How does a binder grip a small patch of helix and loop where greasy side chains sit among polar and charged ones? It has to cover the hydrocarbon while finding partners for any polar groups it takes out of water. That is the problem here, where the target is an Hpt domain-containing protein from Bdellovibrionota and the binder is a nanobody. All structures and binding outcomes below are computed rather than measured.

Target sequence: MEVPEAMQTRYVERRKQDLEVCRKNLALQKFSELEKVGHQLKGNGVTFGFDDISVIGKRMEVAAAEANVHEMEKALKDLSHWVKQHLN

Starting nanobody: QVQLAESGGGLVQPGGSLRLSCSASGGVSSIGSMGWYRQAPGKQRELVASILIESGGSTNYADSVKGRFTISRDNVEKRVYLEMNNLKPEDTAVYYCNALAIKRIYWGQGTQVTVSS

Predicted starting complex, target first:
Amino acid sequence: MEVPEAMQTRYVERRKQDLEVCRKNLALQKFSELEKVGHQLKGNGVTFGFDDISVIGKRMEVAAAEANVHEMEKALKDLSHWVKQHLN
Amino acid sequence: QVQLAESGGGLVQPGGSLRLSCSASGGVSSIGSMGWYRQAPGKQRELVASILIESGGSTNYADSVKGRFTISRDNVEKRVYLEMNNLKPEDTAVYYCNALAIKRIYWGQGTQVTVSS
Repeated sequence: MEVPEAMQTRYVERRKQDLEVCRKNLALQKFSELEKVGHQLKGNGVTFGFDDISVIGKRMEVAAAEANVHEMEKALKDLSHWVKQHLN
Repeated sequence: QVQLAESGGGLVQPGGSLRLSCSASGGVSSIGSMGWYRQAPGKQRELVASILIESGGSTNYADSVKGRFTISRDNVEKRVYLEMNNLKPEDTAVYYCNALAIKRIYWGQGTQVTVSS
């Protein structure tokens, strides 16, 4: 399904906001908040045709449930790269 | 590696107070935050309070302890405290200190807190 350009722009901007909030939540060990965002990305990535976002979301959800900081940092790094690739 | 040592647990009557202490040693320069979690029998481990070790010292508290518990720090010695007031039987749990480093969370062995008549 092709997503209109304006919707894609809004989707990417929200992921940029998610990234910023997630880094703050990780610093304060708010793993339940990280799990919520992971769950949301897992679902909405498929809806918007961004399977890589759904994969990142699942990784975040699992990492948060296990308090796995290393895997969370890796997932957030991948989210950061995704956002940079799509802001143009 | 980071090693964590908790102290200050014990038995207290409802309405009483306890102060938990946790000191970090080893590779402490990489610690960004420290916190307290608790686990009651048959329940999942839950966050009680956390504090950034950086300047500013932002804190976070579980709703169930807000206004009763206070987390604080001594950045010189990489030590945090949990001051627990107006304790209730539902606060009974093993309390664990933790430390969040860049790529890893470290846990102490836990200290028992029992609130009972």

Residues are numbered sequentially along each chain, not by an antibody scheme. In the starting model, the nanobody's S33, Y37 and N98 hydrogen bond to the target's Q29, while S33 and S50 bond to the backbone of target A27 and L28, respectively. Nanobody L52, L100 and I105 supply hydrophobic packing, and N60 rests against target K30. Every swap is in the nanobody.

## Mutant 1

What does S55G/L100Y, in CDR2 and CDR3, do to the starting design?

Prediction: The pair is predicted to strengthen binding. Position 55 has no lasting target contact either way. L100 lay against target A27, Q29 and V69; tyrosine keeps these, reaches L26 and hydrogen bonds to E73. A ring tipped with a hydroxyl plausibly suits a greasy patch bordered by an acid, though the swaps are not separated. Elsewhere, nanobody S50 now packs against L28 and the K103 backbone bonds to E73, while S33 loses its bond to Q29. Both swaps are kept.

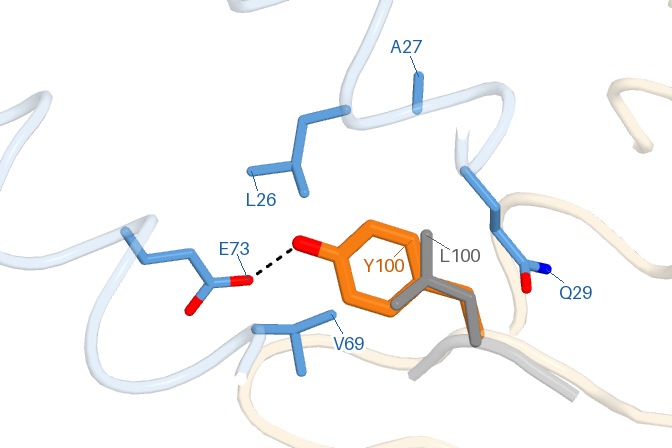
L100Y near L26, A27, Q29, V69 and E73, with the old side chain gray, the new one orange and target residues blue. These views use one predicted model apiece and draw its polar contacts as dashes; the text goes by what most predictions agree on, which may be fewer bonds.

## Mutant 2

How does S33G/N98G, in CDR1 and CDR3, compare with the best design so far?

Prediction: It is predicted to weaken binding greatly, leaving no reliable bound model. S33 bonded to the target's A27 backbone and N98 to its Q29. Glycine has no side chain to supply either bond, a likely cost, but the blame cannot be divided.

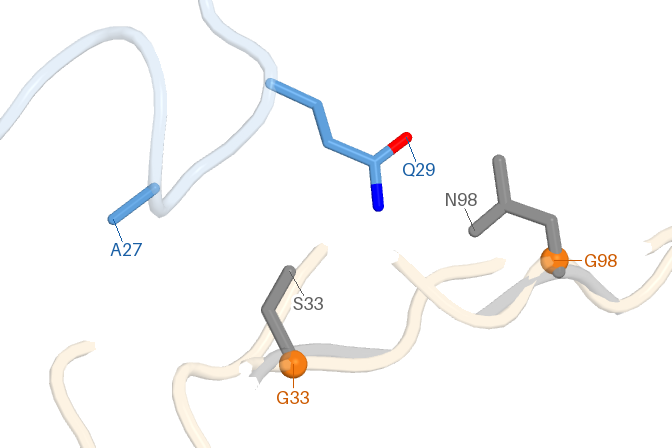
S33G/N98G overlaid on the earlier pose, with target A27 and Q29.

## Mutant 3

What follows from I51L in CDR2?

Prediction: Binding is predicted to weaken sharply. I51 only grazed target L28, so contacts do not explain why the leucine version finds no convincing pose. Isoleucine's shape may help support its neighbours S50 and L52.

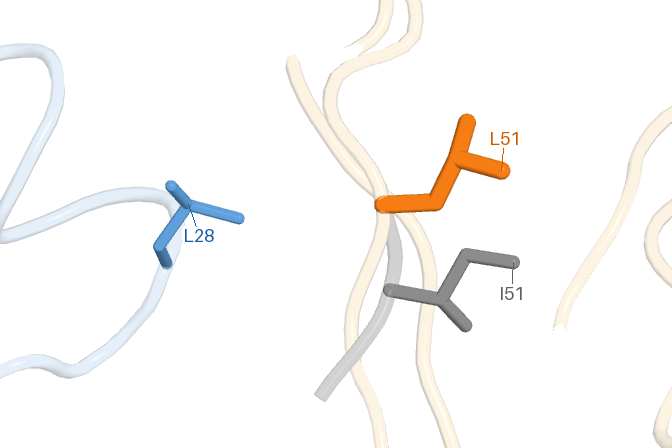
I51L beside target L28.

## Mutant 4

What is the effect of R104F in CDR3?

Prediction: This swap is predicted to strengthen binding. Arginine and phenylalanine both just brush target V69, so direct contact offers little explanation. Nanobody S33 regains its hydrogen bond to target Q29, suggesting a small shift in how the binder sits. F104 joins the best design so far.

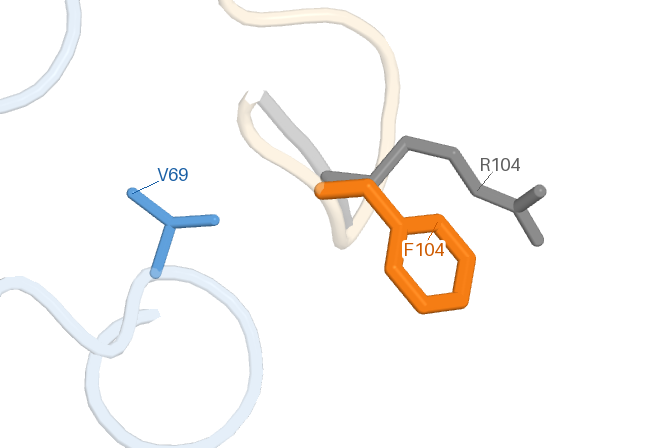
R104F beside target V69.

## Mutant 5

And K103Y, next door in CDR3?

Prediction: Tyrosine here is predicted to weaken binding severely, and no dependable pose emerges. K103 lay against target H70 and bonded to E73 through its backbone. Tyrosine has the same backbone, so the loss may involve lysine's flexibility or its positive charge near that acid.

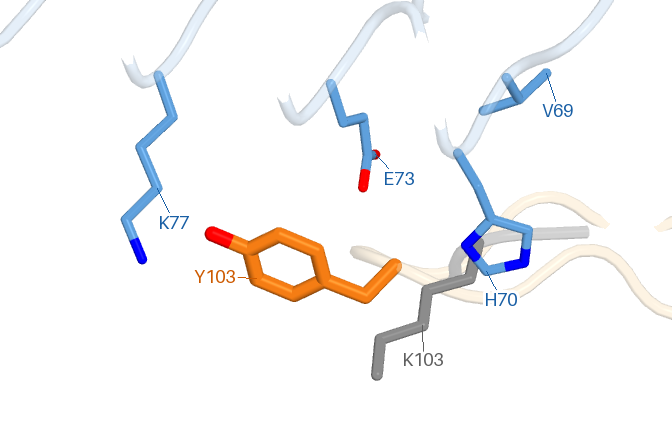
K103Y with target V69, H70, E73 and K77.

## Mutant 6

What happens with T59Y/Y100H, in CDR2 and CDR3?

Prediction: Together they are predicted to weaken binding greatly, with no credible complex. T59 hardly met target L28, whereas Y100 covered L26, A27, Q29, V69 and E73. Histidine may be too short to do that and still bond to E73, though the added bulk at 59 could also matter.

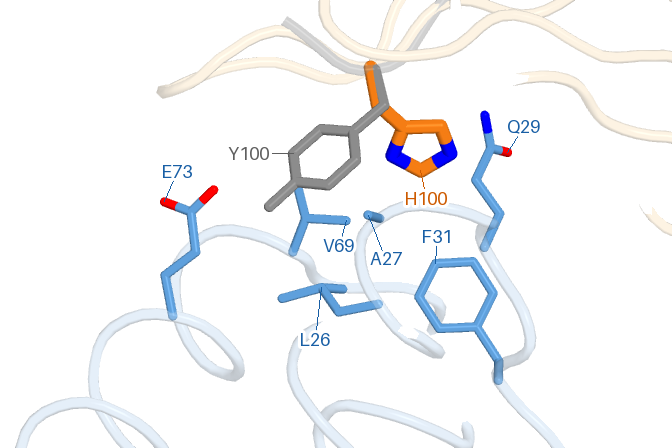
Y100H overlaid on the earlier pose, with target L26, A27, Q29, F31, V69 and E73.

## Mutant 7

How does S50N/Y100M, in the same loops, fare?

Prediction: Binding is predicted to weaken drastically, and the pose becomes uncertain. S50 fitted against target L28 and bonded to its backbone, where asparagine may be too long. Methionine is greasy but lacks the hydroxyl that Y100 offered target E73. Either swap could be responsible.

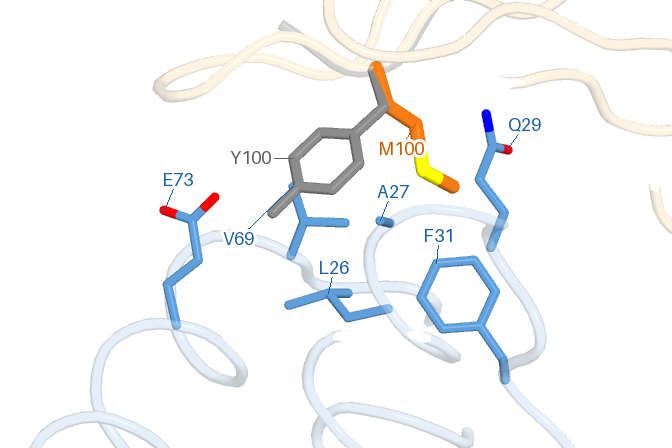
Y100M overlaid on the earlier pose, with target L26, A27, Q29, F31, V69 and E73.

## Mutant 8

What comes of S33F/L52D, in CDR1 and CDR2?

Prediction: The combination is predicted to weaken binding greatly, giving no trustworthy pose. Phenylalanine cannot replace the hydrogen bonds from S33 to target A27 and Q29. Aspartate would put a charge where L52 covered the hydrocarbon of target A27 and L28. Both look like mismatches.

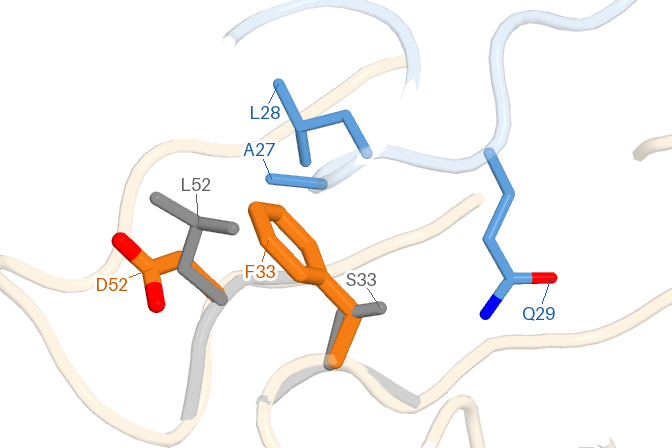
S33F/L52D overlaid on the earlier pose, with target A27, L28 and Q29.

## Mutant 9

What does K103I do in CDR3?

Prediction: It is predicted to weaken binding by a wide margin. With no reliable pose, lysine's contacts with target H70 and E73 have no clear successors. Isoleucine, like tyrosine, is uncharged and less flexible, which suggests that hydrophobic bulk cannot stand in for lysine here.

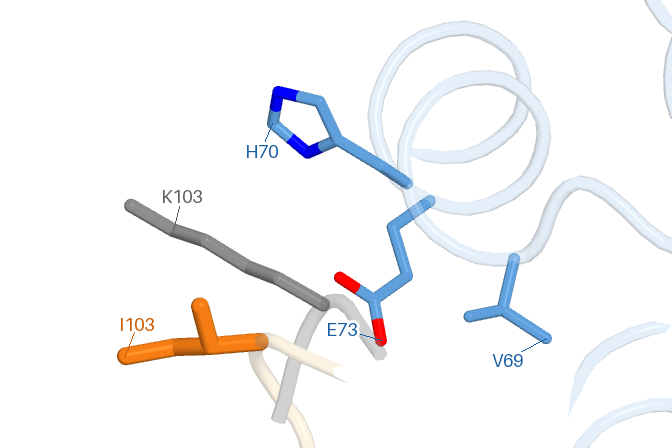
K103I overlaid on the earlier pose, with target V69, H70 and E73.

## Mutant 10

What about S50L/Y100L/K103L, across CDR2 and CDR3?

Prediction: These leucines are predicted to weaken binding severely, and no convincing complex forms. They remove the S50 hydroxyl that bonded to target L28, the Y100 hydroxyl that bonded to E73, and the lysine beside H70. The starting design had a pose with L100, so that swap alone may not explain the loss.

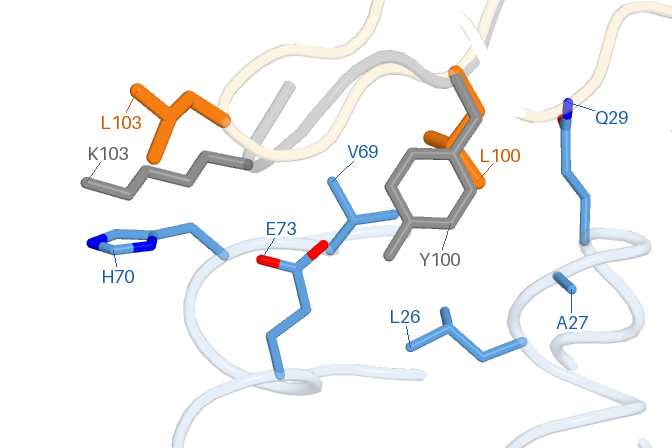
Y100L/K103L overlaid on the earlier pose, with target L26, A27, Q29, V69, H70 and E73.

## Mutant 11

How does the binder respond to S33T in CDR1?

Prediction: Binding is predicted to weaken greatly, with no dependable pose. Threonine keeps a hydroxyl like the one that bonded to target A27 and Q29, but adds a methyl group. That may crowd the site or turn the hydroxyl away.

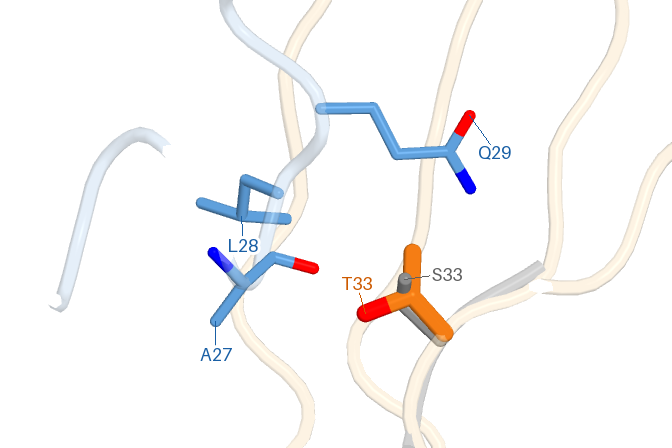
S33T overlaid on the earlier pose, with target A27, L28 and Q29.

## Mutant 12

What does Y100S change in CDR3?

Prediction: Serine is predicted to weaken binding sharply, leaving the pose unresolved. It has a hydroxyl but no ring to cover target L26, A27, Q29 and V69 or carry that hydroxyl out to E73. Tyrosine's size and reach therefore seem important.

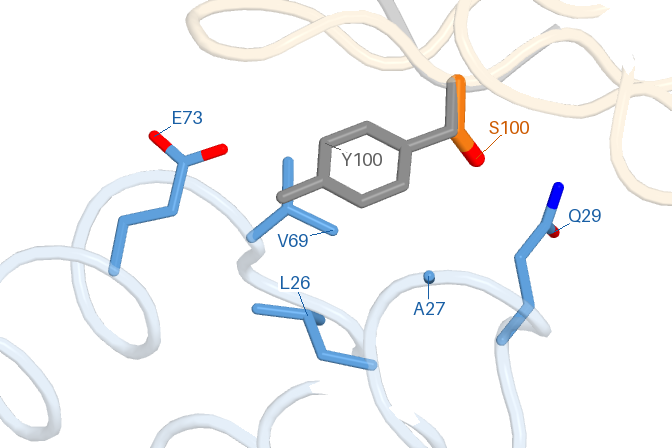
Y100S overlaid on the earlier pose, with target L26, A27, Q29, V69 and E73.

## Mutant 13

Where does S50G/N98Y, in CDR2 and CDR3, lead?

Prediction: The pair is predicted to weaken binding greatly, without a credible pose. Glycine gives up the S50 side chain that gripped target L28, and tyrosine may be too large where N98 bonded to target Q29. Their separate effects are unknown.

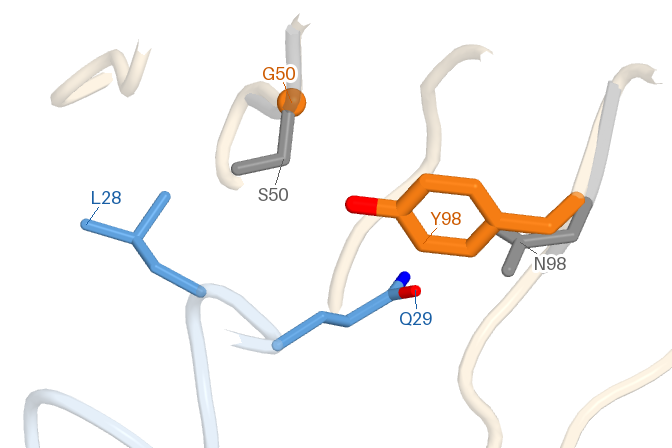
S50G/N98Y overlaid on the earlier pose, with target L28 and Q29.

## Mutant 14

What results from G35A/L52Y/I105F, one swap in each CDR?

Prediction: Binding is predicted to weaken severely, and no pose is reliable. G35 only skimmed target Q29, while L52 rested on A27 and L28, and I105 on F31 and V69. Rigid rings may not fit where branched chains did, but no single swap can be blamed.

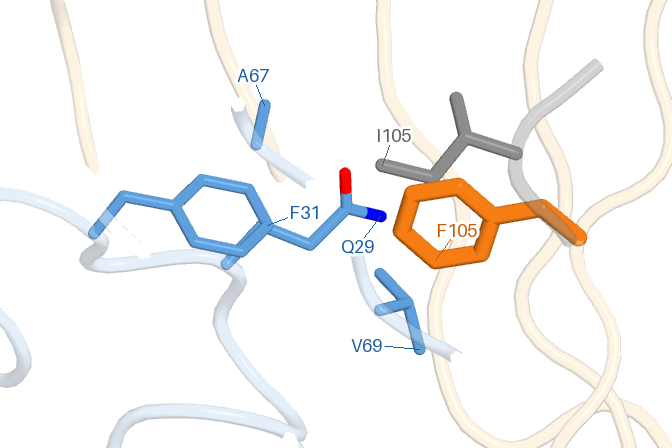
I105F with target Q29, F31, A67 and V69.

## Mutant 15

What does S50F in CDR2 do on its own?

Prediction: It is predicted to weaken binding drastically, with no convincing bound model. Phenylalanine cannot make serine's bond to the target's L28 backbone and needs much more room. Every replacement tried here changes the size and removes the hydroxyl, so both may matter.

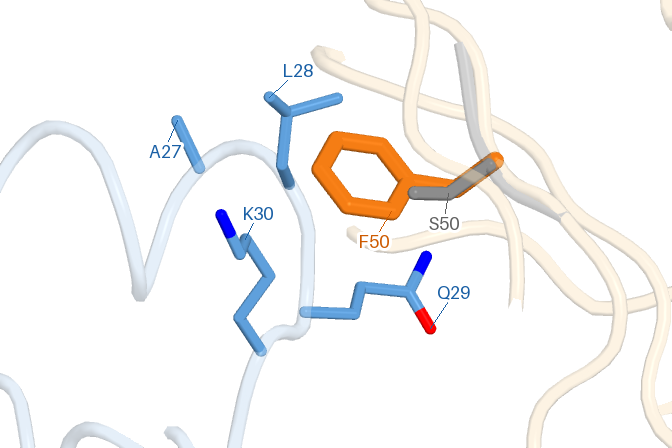
S50F overlaid on the earlier pose, with target A27, L28, Q29 and K30.

## Mutant 16

What results from G35A/F104Y/I105L, in CDR1 and CDR3?

Prediction: These swaps are predicted to strengthen binding, and all are kept. A35 still only skims target Q29, Y104 brushes V69, and L105 covers F31 and V69 as isoleucine did. Unchanged contacts leave the gain unexplained and credit no one swap. Since G35A is tolerated here, mutant 14 more likely suffered from one or both rings.

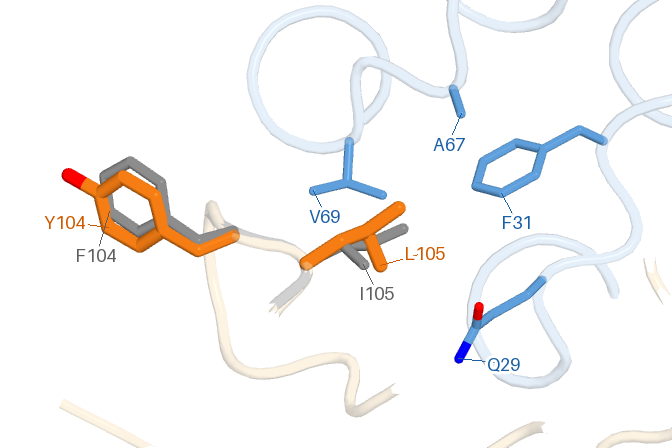
F104Y/I105L with target Q29, F31, A67 and V69.

## What the target wants

The best design overall is mutant 16, which differs from the start by G35A/S55G/L100Y/R104Y/I105L. It is predicted to bind far more strongly than the starting nanobody, with moderate confidence in the modelled interface.

Final nanobody: QVQLAESGGGLVQPGGSLRLSCSASGGVSSIGSMAWYRQAPGKQRELVASILIEGGGSTNYADSVKGRFTISRDNVEKRVYLEMNNLKPEDTAVYYCNAYAIKYLYWGQGTQVTVSS

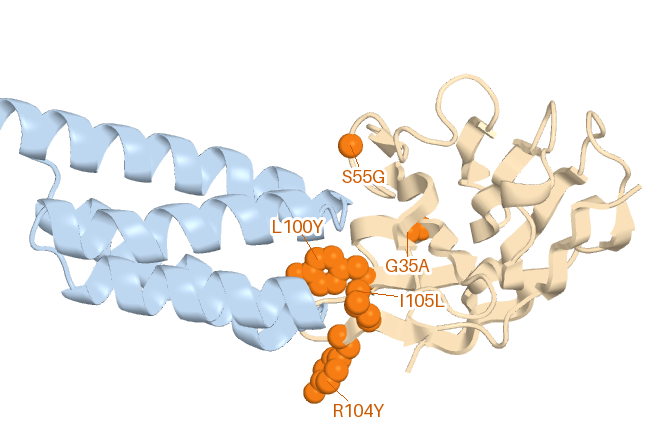
The final complex, with the target pale blue, the binder pale orange and side chains changed from the start as orange spheres.

The predictions favor compact polar side chains facing the target's A27 to Q29 stretch: serines at nanobody positions 33 and 50, and probably asparagine at 98, which was never swapped alone. Framework Y37 and N60 also meet target Q29 and K30, but went untested.

In CDR3, they favor tyrosine at 100, covering the greasy patch while bonding to target E73, and lysine at 103 beside target H70. Leucines at 52 and 105 complete the packing, and an aromatic residue is preferred to arginine at 104 despite little contact.

The predictions argue against enlarging 33 or 50, shrinking 100, making 103 hydrophobic or disturbing I51. Less certainly, they disfavor a negative charge at 52 and rings at 52 or 105.